Tuning a nanobody against a SUKH-4 immunity protein

Our target is a SUKH-4 immunity protein from Streptomyces: MAVENGESELIVPDGFFAYRALDAAERVSTETGRSLIRFGVIGRATSVFWDEGSGVVLSGLDSDQVTVVNASIGQFRDCVTRLADLMPFYSEDSDHEEWEAAARRVQEVICEVDAEAYREGAFWYEFRWDVSMGDAAGVVDE

Our starting binder is a nanobody of 114 residues: QVQLVESGGGLVQVGGSLRLSCVVSGSSFSKASVGWYRQAPGKRREMVADIFSNDITEYAGSVKGRFTISRDNAKKTSYLQMNNVKPEDTGVYYCRLERFFEYWGQGTQVTVSS

Here is the predicted structure of the unmutated complex.
């Protein structure tokens, strides 16, 4: 990841899921006046933001409809890094028991890094859900 | 596991219409973004249209006003309605599904003839 302001704190590895760092981070303001820094994207539509005021990492389709990812950028980086070390989670030949086993390992990593990050409806909860449904199988075969 | 099957491609005359469908097998459809991409021979695959989980849409400038993307979460299906087609719309059209991981269909050929 490249950080335009030179802040090493925003460096988060690309690529083990659809996450990509932006070449240049951009400042955005919300309707409530919150100042966020957009530093990454997941796929086409989902942005990853850092809230300078609280230090929290957020994600969402736009800056006004966000969910919490991690309490800090360091924890987000640690989650991404440690989950990348678990890859491959499984293969196209794997069954749903293997999917669920991988999802449990994902959850364990998230909870070890940032215990409050894993809650219903939040970013890593939904990520674990997709892993448990077999959605990570294609990543290995690429 | 997620699988995507495109259909509805074929031969269409300039100025005509065609409707593509993408049927998704998987439980994450309603929470995912769905998109249509196309590739002409010798060119890069390019975005045509996306529809996000909140139903907001985006279109490539070259198709805006002519193509409409939609989704039916109950049928786990996305549609691309192609109107007033042009020769430059010729190519293989791919369905893309994504939230944290991405999946692609095998594509369906659209050929625009005069």
């Amino acid at each position: 990841m490249a950080v335009e302001n030179g802040e090493s704190e925003l460096i988060v590895p690309d690529g083990f899921f659809a996450y990509r760092a932006l070449d240049a981070a951009e400042r955005v303001s919300t309707e409530t006046g919150r100042s966020l820094i957009r530093f990454g994207v997941i796929g086409r539509a989902t942005s990853v933001f850092w809230d300078e005021g609280s230090g929290v990492v957020l994600s969402g389709l736009d800056s006004d409809q966000v969910t919490v990812v991690n309490a800090s950028i360091g924890q987000f980086r640690d989650c991404v890094t440690r989950l990348a070390d678990l890859m491959p989670f499984y293969s196209e030949d794997s069954d749903h028991e293997e999917w669920e086993a991988a999802a449990r390992r994902v959850q364990e990593v998230i909870c070890e890094v940032d215990a409050e990050a894993y809650r219903e409806g939040a970013f890593w909860y939904e990520f674990r859900w997709d892993v448990s449904m077999g959605d990570a199988a294609g990543v290995v075969d690429e | 596991q997620v699988q995507l099957v495109e259909s509805g491609g074929g031969l269409v005359q300039v100025g005509g219409s065609l409707r593509l469908s993408c049927v998704v097998s998987g439980s994450s459809f309603s929470k995912a973004s769905v998109g249509w991409y196309r590739q002409a021979p010798g060119k890069r695959r390019e975005m045509v249209a996306d529809i996000f989980s909140n139903d907001i849409t985006e279109y490539a400038g070259s198709v805006k006003g002519r193509f409409t993307i939609s989704r039916d979460n109950a049928k786990k299906t996305s549609y691309l309605q192609m109107n007033n087609v042009k020769p430059e719309d010729t190519g293989v059209y791919y369905c893309r599904l994504e939230r944290f991981f991405e999946y692609w269909g095998q594509g369906t050929q659209v050929t625009v003839s005069s």

The site is a hydrophobic patch around the target's Phe17, Phe123 and Phe127, bordered by acidic Glu126, Asp130 and Asp135 and by a loop carrying Arg44. The nanobody covers the patch with CDR3, while CDR2 meets that loop. Numbering is sequential along each chain, with no antibody scheme. All structures and binding changes here come from computer prediction, not from experiment. Each step mutates the baseline, the best design so far.

We begin in the binder's CDR2 with Phe52→Tyr, and predicted binding is unchanged. Either ring rests against the target's Ala45, and the added hydroxyl finds no partner.

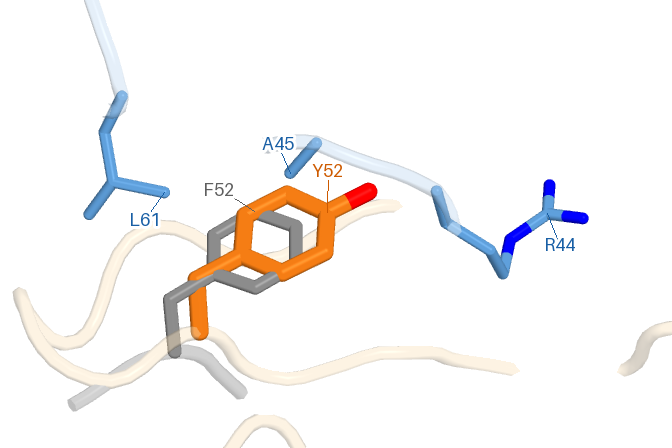
Phe52→Tyr, with the old side chain gray, the new one orange, and target residues Arg44, Ala45 and Leu61 blue. Only one of the repeated predictions is pictured each time, with dashes for its possible hydrogen bonds; some don't hold up in repeat predictions, and the text doesn't count them.

Next, Phe52→Tyr comes with Phe100→Tyr in CDR3. Predicted affinity holds level. Tyr100 keeps most of the old ring's packing and hydrogen-bonds to the backbone of the target's Phe123, but gives up contacts with Phe17 and Ala18. Gains and losses may cancel, and we keep the starting design.

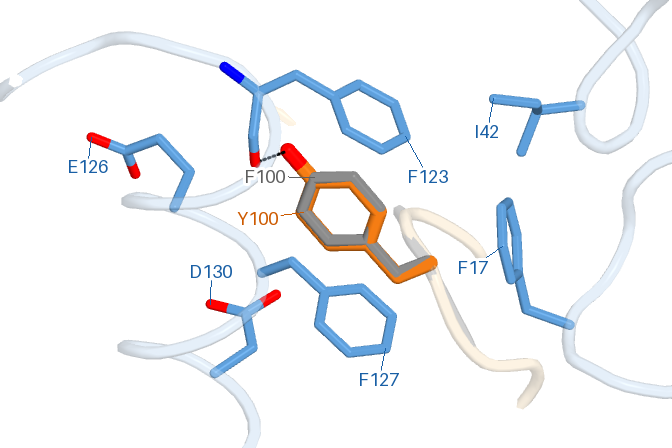
Phe100→Tyr among target residues Phe17, Phe123, Glu126, Phe127 and Asp130.

With Ser33→Gly in CDR1 and Arg99→Pro in CDR3, predicted affinity falls sharply, and the binder cannot be placed reliably. Ser33 only grazes the target's Ala45, whereas Arg99 forms salt bridges to the target's Glu126 and Asp130. Proline removes that charge and constrains the backbone, making it the likelier cause, though the mutations are not separated.

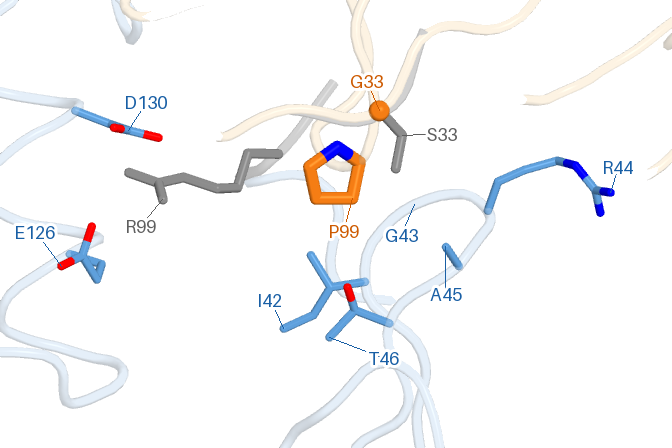
Arg99→Pro and Ser33→Gly laid onto the earlier pose, with target residues Ala45, Glu126 and Asp130.

Asp55→Gly, in CDR2, leaves predicted binding unchanged. Neither residue makes a lasting contact with the target, so there seems little to gain or lose.

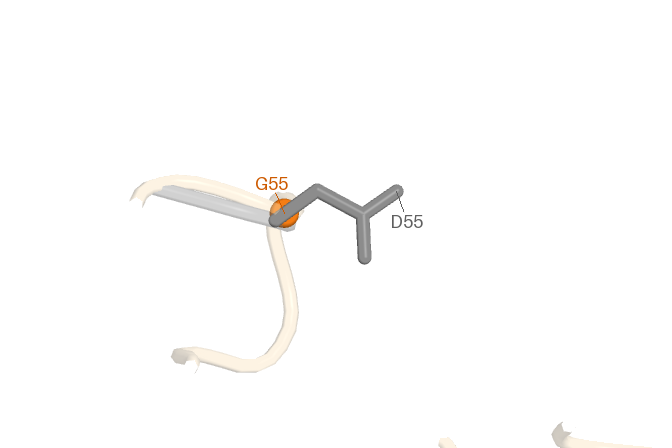
Asp55→Gly, with no target residue near enough to draw.

Now Ser33→Asp joins Asp55→Gly, and predicted affinity stays about the same. Aspartate brushes the target's Ala45 just as serine does. The binder's Glu98 loses its hydrogen bond to the backbone of the target's Arg44, at no evident cost. The baseline stands.

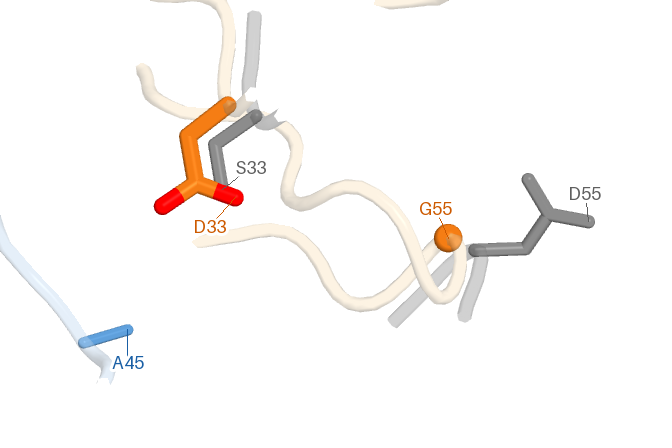
Ser33→Asp and Asp55→Gly, with target residue Ala45.

The next step pairs Glu98→Asp with Glu102→Pro in CDR3. Predicted binding is greatly reduced, and no dependable model of the complex emerges. In the baseline, Glu98 reaches the target's Gly43 and Arg44, while Glu102 has no settled partner. A shorter side chain may fit less well, or proline may distort CDR3.

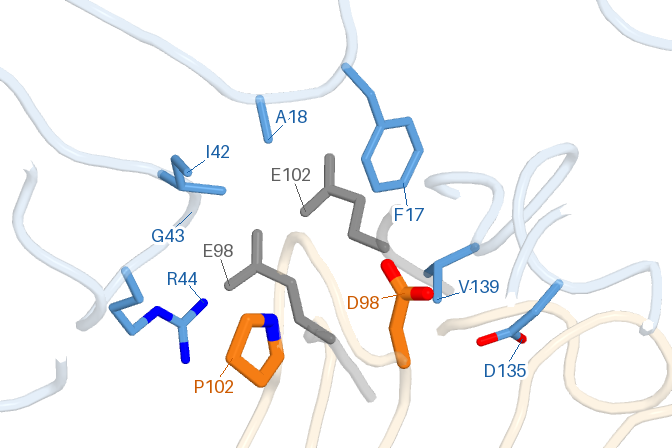
Glu98→Asp and Glu102→Pro, with target residues Ala18, Gly43, Arg44 and Val139.

Asn54→Asp together with Phe101→His lowers predicted affinity steeply and leaves the binder's placement uncertain. Asn54 normally lies against the target's Leu61, and Phe101 nestles among the target's Phe17, Phe127, Val131 and Val139. A smaller, more polar ring probably suits that pocket poorly, although a new charge beside leucine could contribute.

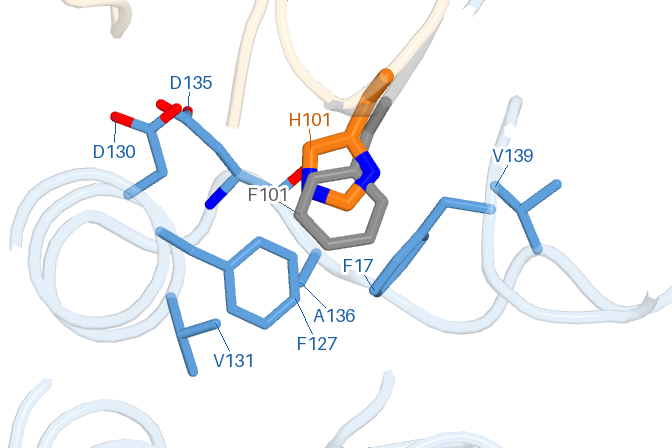
Phe101→His among target residues Phe17, Phe127, Val131 and Val139.

Then come Ser28→Thr and Glu102→Ile, and predicted binding is improved. Position 28 trades a hydrogen bond to the target's Asp135 for glancing contacts. Ile102 packs against the target's Ala18 and Val140, where glutamate had no hold. A nonpolar side chain plausibly suits this spot near the target's acidic tail. Both mutations enter the baseline.

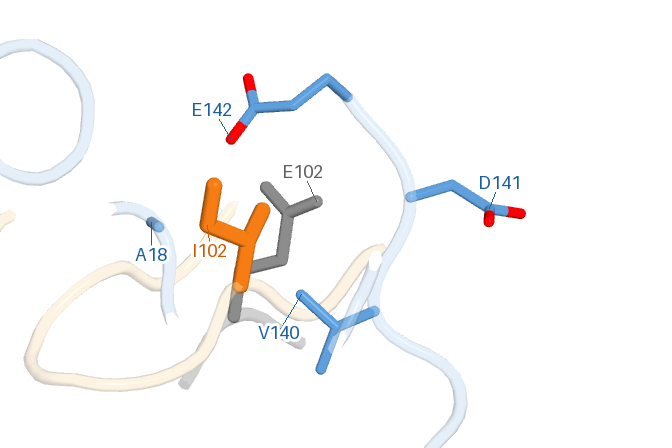
Glu102→Ile beside target residues Ala18, Val140, Asp141 and Glu142.

On that baseline, Phe52→Ile with Tyr103→Glu reduces predicted binding. Ile52 still meets the target's Ala45. Glu103, however, loses the tyrosine's packing on the target's Asp135 and Gly138 and its hydrogen bond to the Asp135 backbone. Repulsion between acids may be involved, but we cannot exclude a cost at position 52.

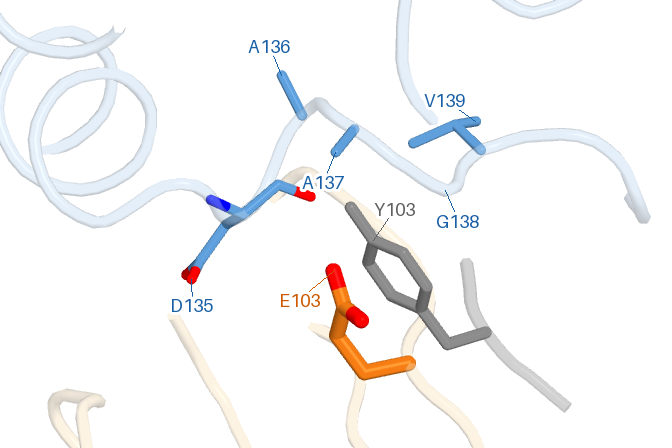
Tyr103→Glu beside the target loop from Asp135 to Val139.

With Thr28→Ser and Ile102→Phe, predicted affinity is unchanged, so the baseline stays. Ser28 makes no stable contact, while Phe102 keeps the target's Ala18 and exchanges Val140 for Glu142. This variant differs from the start only at position 102, which suggests that a hydrophobic residue there explains the earlier gain.

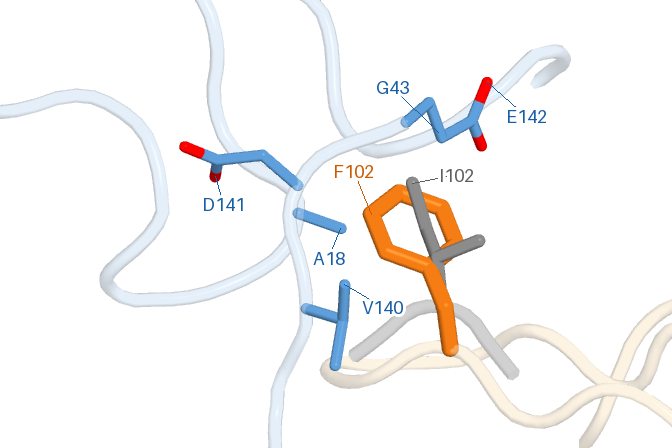
Ile102→Phe beside target residues Ala18, Val140 and Glu142.

Tyr103→Asn alone makes no real difference to predicted binding and is not kept. Asparagine gives up the ring's packing but preserves the hydrogen bond to the backbone of the target's Asp135. Since glutamate lost that bond, a neutral hydrogen-bonding group may matter more here than a ring.

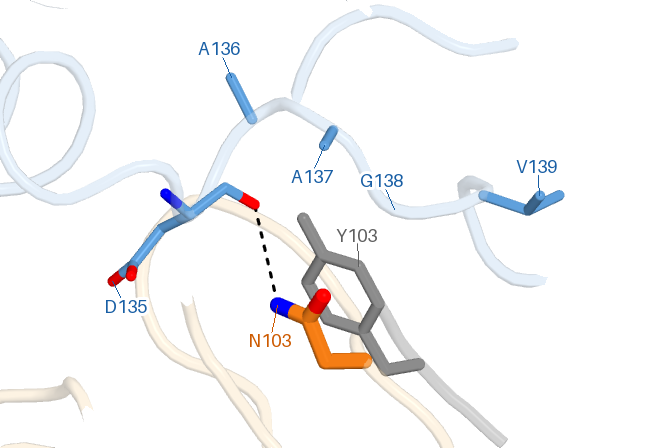
Tyr103→Asn near target residues Asp135 and Gly138.

When Glu98→Asp is combined with Ile102→Asp, predicted affinity falls. Asp98 still bonds to the backbone of the target's Arg44, but loses the bond to Ala45 and the packing along that loop. Asp102 only skims the target's Ala18 and leaves Val140. Both losses could count. The drop is milder than when Asp98 came with Pro102, hinting that proline added its own cost.

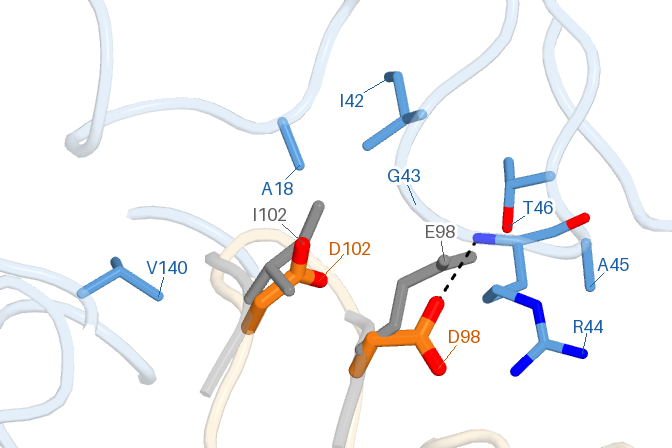
Glu98→Asp and Ile102→Asp, with target residues Ala18, Gly43, Arg44, Ala45 and Val140.

Next are Glu98→Gln and Phe100→Thr. Predicted binding is severely reduced, with no trustworthy pose to inspect. Glutamine keeps the length but removes a negative charge near the target's Arg44. Threonine is probably too small to replace a ring that spans the target's Phe17, Phe123 and Phe127. Either could be responsible.

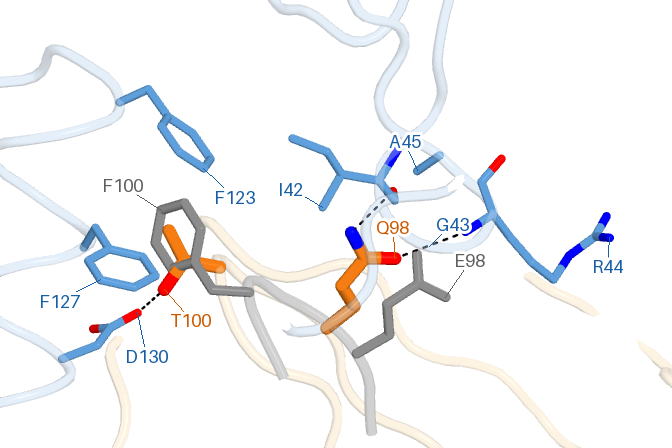
Phe100→Thr and Glu98→Gln, with target residues Arg44, Phe123 and Phe127.

Asn54→Lys and Glu98→Trp together send predicted affinity far down. Lys54 swaps packing on the target's Leu61 for a hydrogen bond to Gln65. Trp98 hardly reaches the target's Arg44 and loses both of glutamate's bonds to that loop's backbone. A bulky indole cannot accept hydrogen bonds as a carboxylate does, which may explain the fall, though lysine may share the blame.

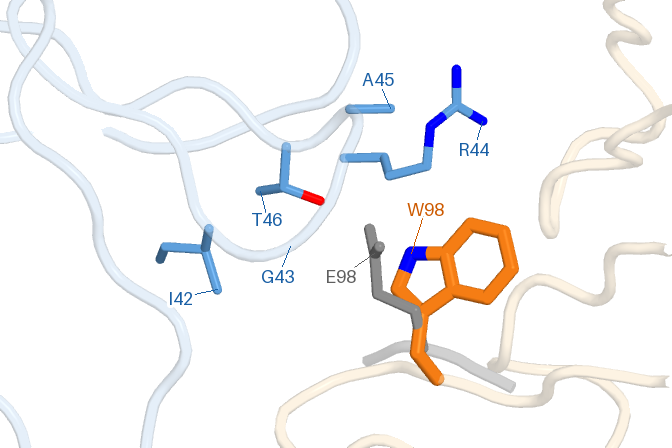
Glu98→Trp beside target residues Ile42 to Thr46.

In CDR1, we take Gly26→Ala with Lys31→His, and predicted affinity rises. Position 26 remains in faint contact with the target's Asp135, while His31 replaces a salt bridge to the target's Glu126 with a hydrogen bond. These contacts do not explain the gain; perhaps alanine steadies the loop. We carry both forward.

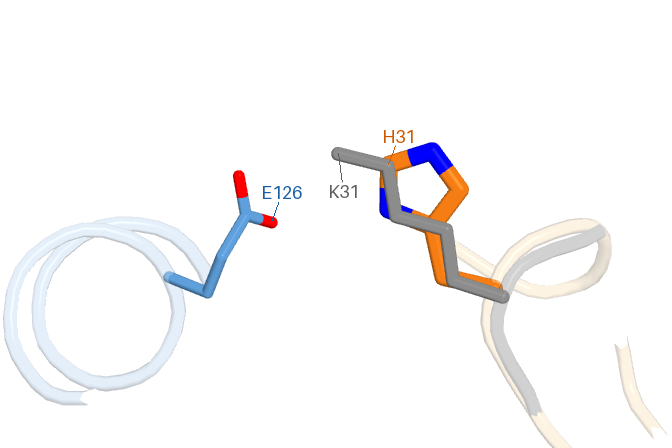
Lys31→His next to target residue Glu126.

Back in CDR3, Phe101→Tyr improves predicted binding and is kept. The ring still sits against the target's Phe17, Phe127 and Ala136, now also meets Gly138 and Val140, and gains a hydrogen bond to the Phe16 backbone. Tyrosine appears to add a polar anchor while still filling the pocket. This seems to outweigh the loss of a hydrogen bond that the binder's Thr28 had by now formed with the target's Asp135.

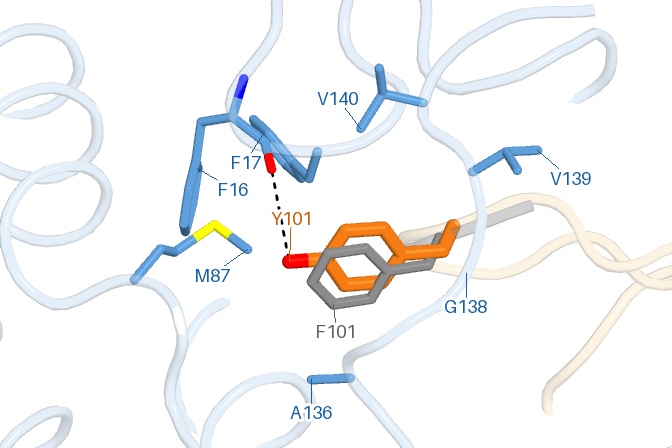
Phe101→Tyr among target residues Phe16, Phe17, Ala136, Gly138 and Val140.

That gives the best design overall, carrying Gly26→Ala, Ser28→Thr, Lys31→His, Phe101→Tyr and Glu102→Ile. Its interface is modelled with confidence, and predicted binding is greatly improved over the start.

Here is its sequence: QVQLVESGGGLVQVGGSLRLSCVVSASTFSHASVGWYRQAPGKRREMVADIFSNDITEYAGSVKGRFTISRDNAKKTSYLQMNNVKPEDTGVYYCRLERFYIYWGQGTQVTVSS

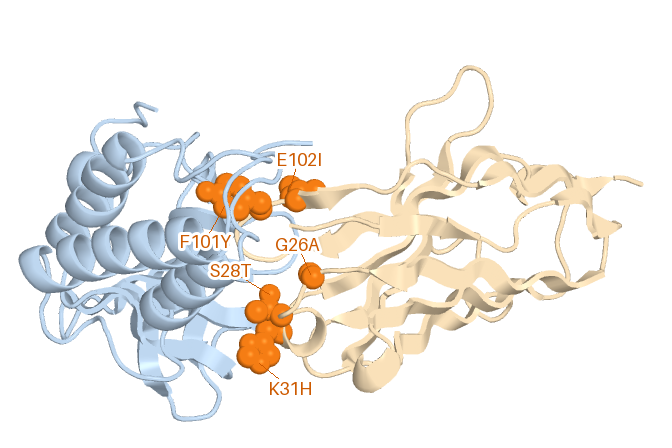
The whole final complex, with the target pale blue, the binder pale orange and the side chains that differ from the start as orange spheres.

So what does this target want from a binder? The predictions favor an interface carried by CDR3. Binder positions 100 and 101 suit large aromatic rings against the target's phenylalanines, with tyrosine preferred at 101. Position 102 suits a hydrophobic side chain, isoleucine or phenylalanine, and 103 a neutral hydrogen-bonding one. The binder's Glu98 holds the backbone of the target's Arg44 loop, and its Arg99 pairs with the target's Glu126 and Asp130. In the binder's CDR1, Ala26 and His31 are favored as a pair. Its Asp50 and Glu58 form salt bridges to the target's Arg44, but were never varied.

The predictions argue against proline in CDR3, smaller polar residues at 100 and 101, acids at 102 and 103, and replacing Glu98. Those warnings come from paired mutations, so each is less certain than the preference for Tyr101, which was tested alone.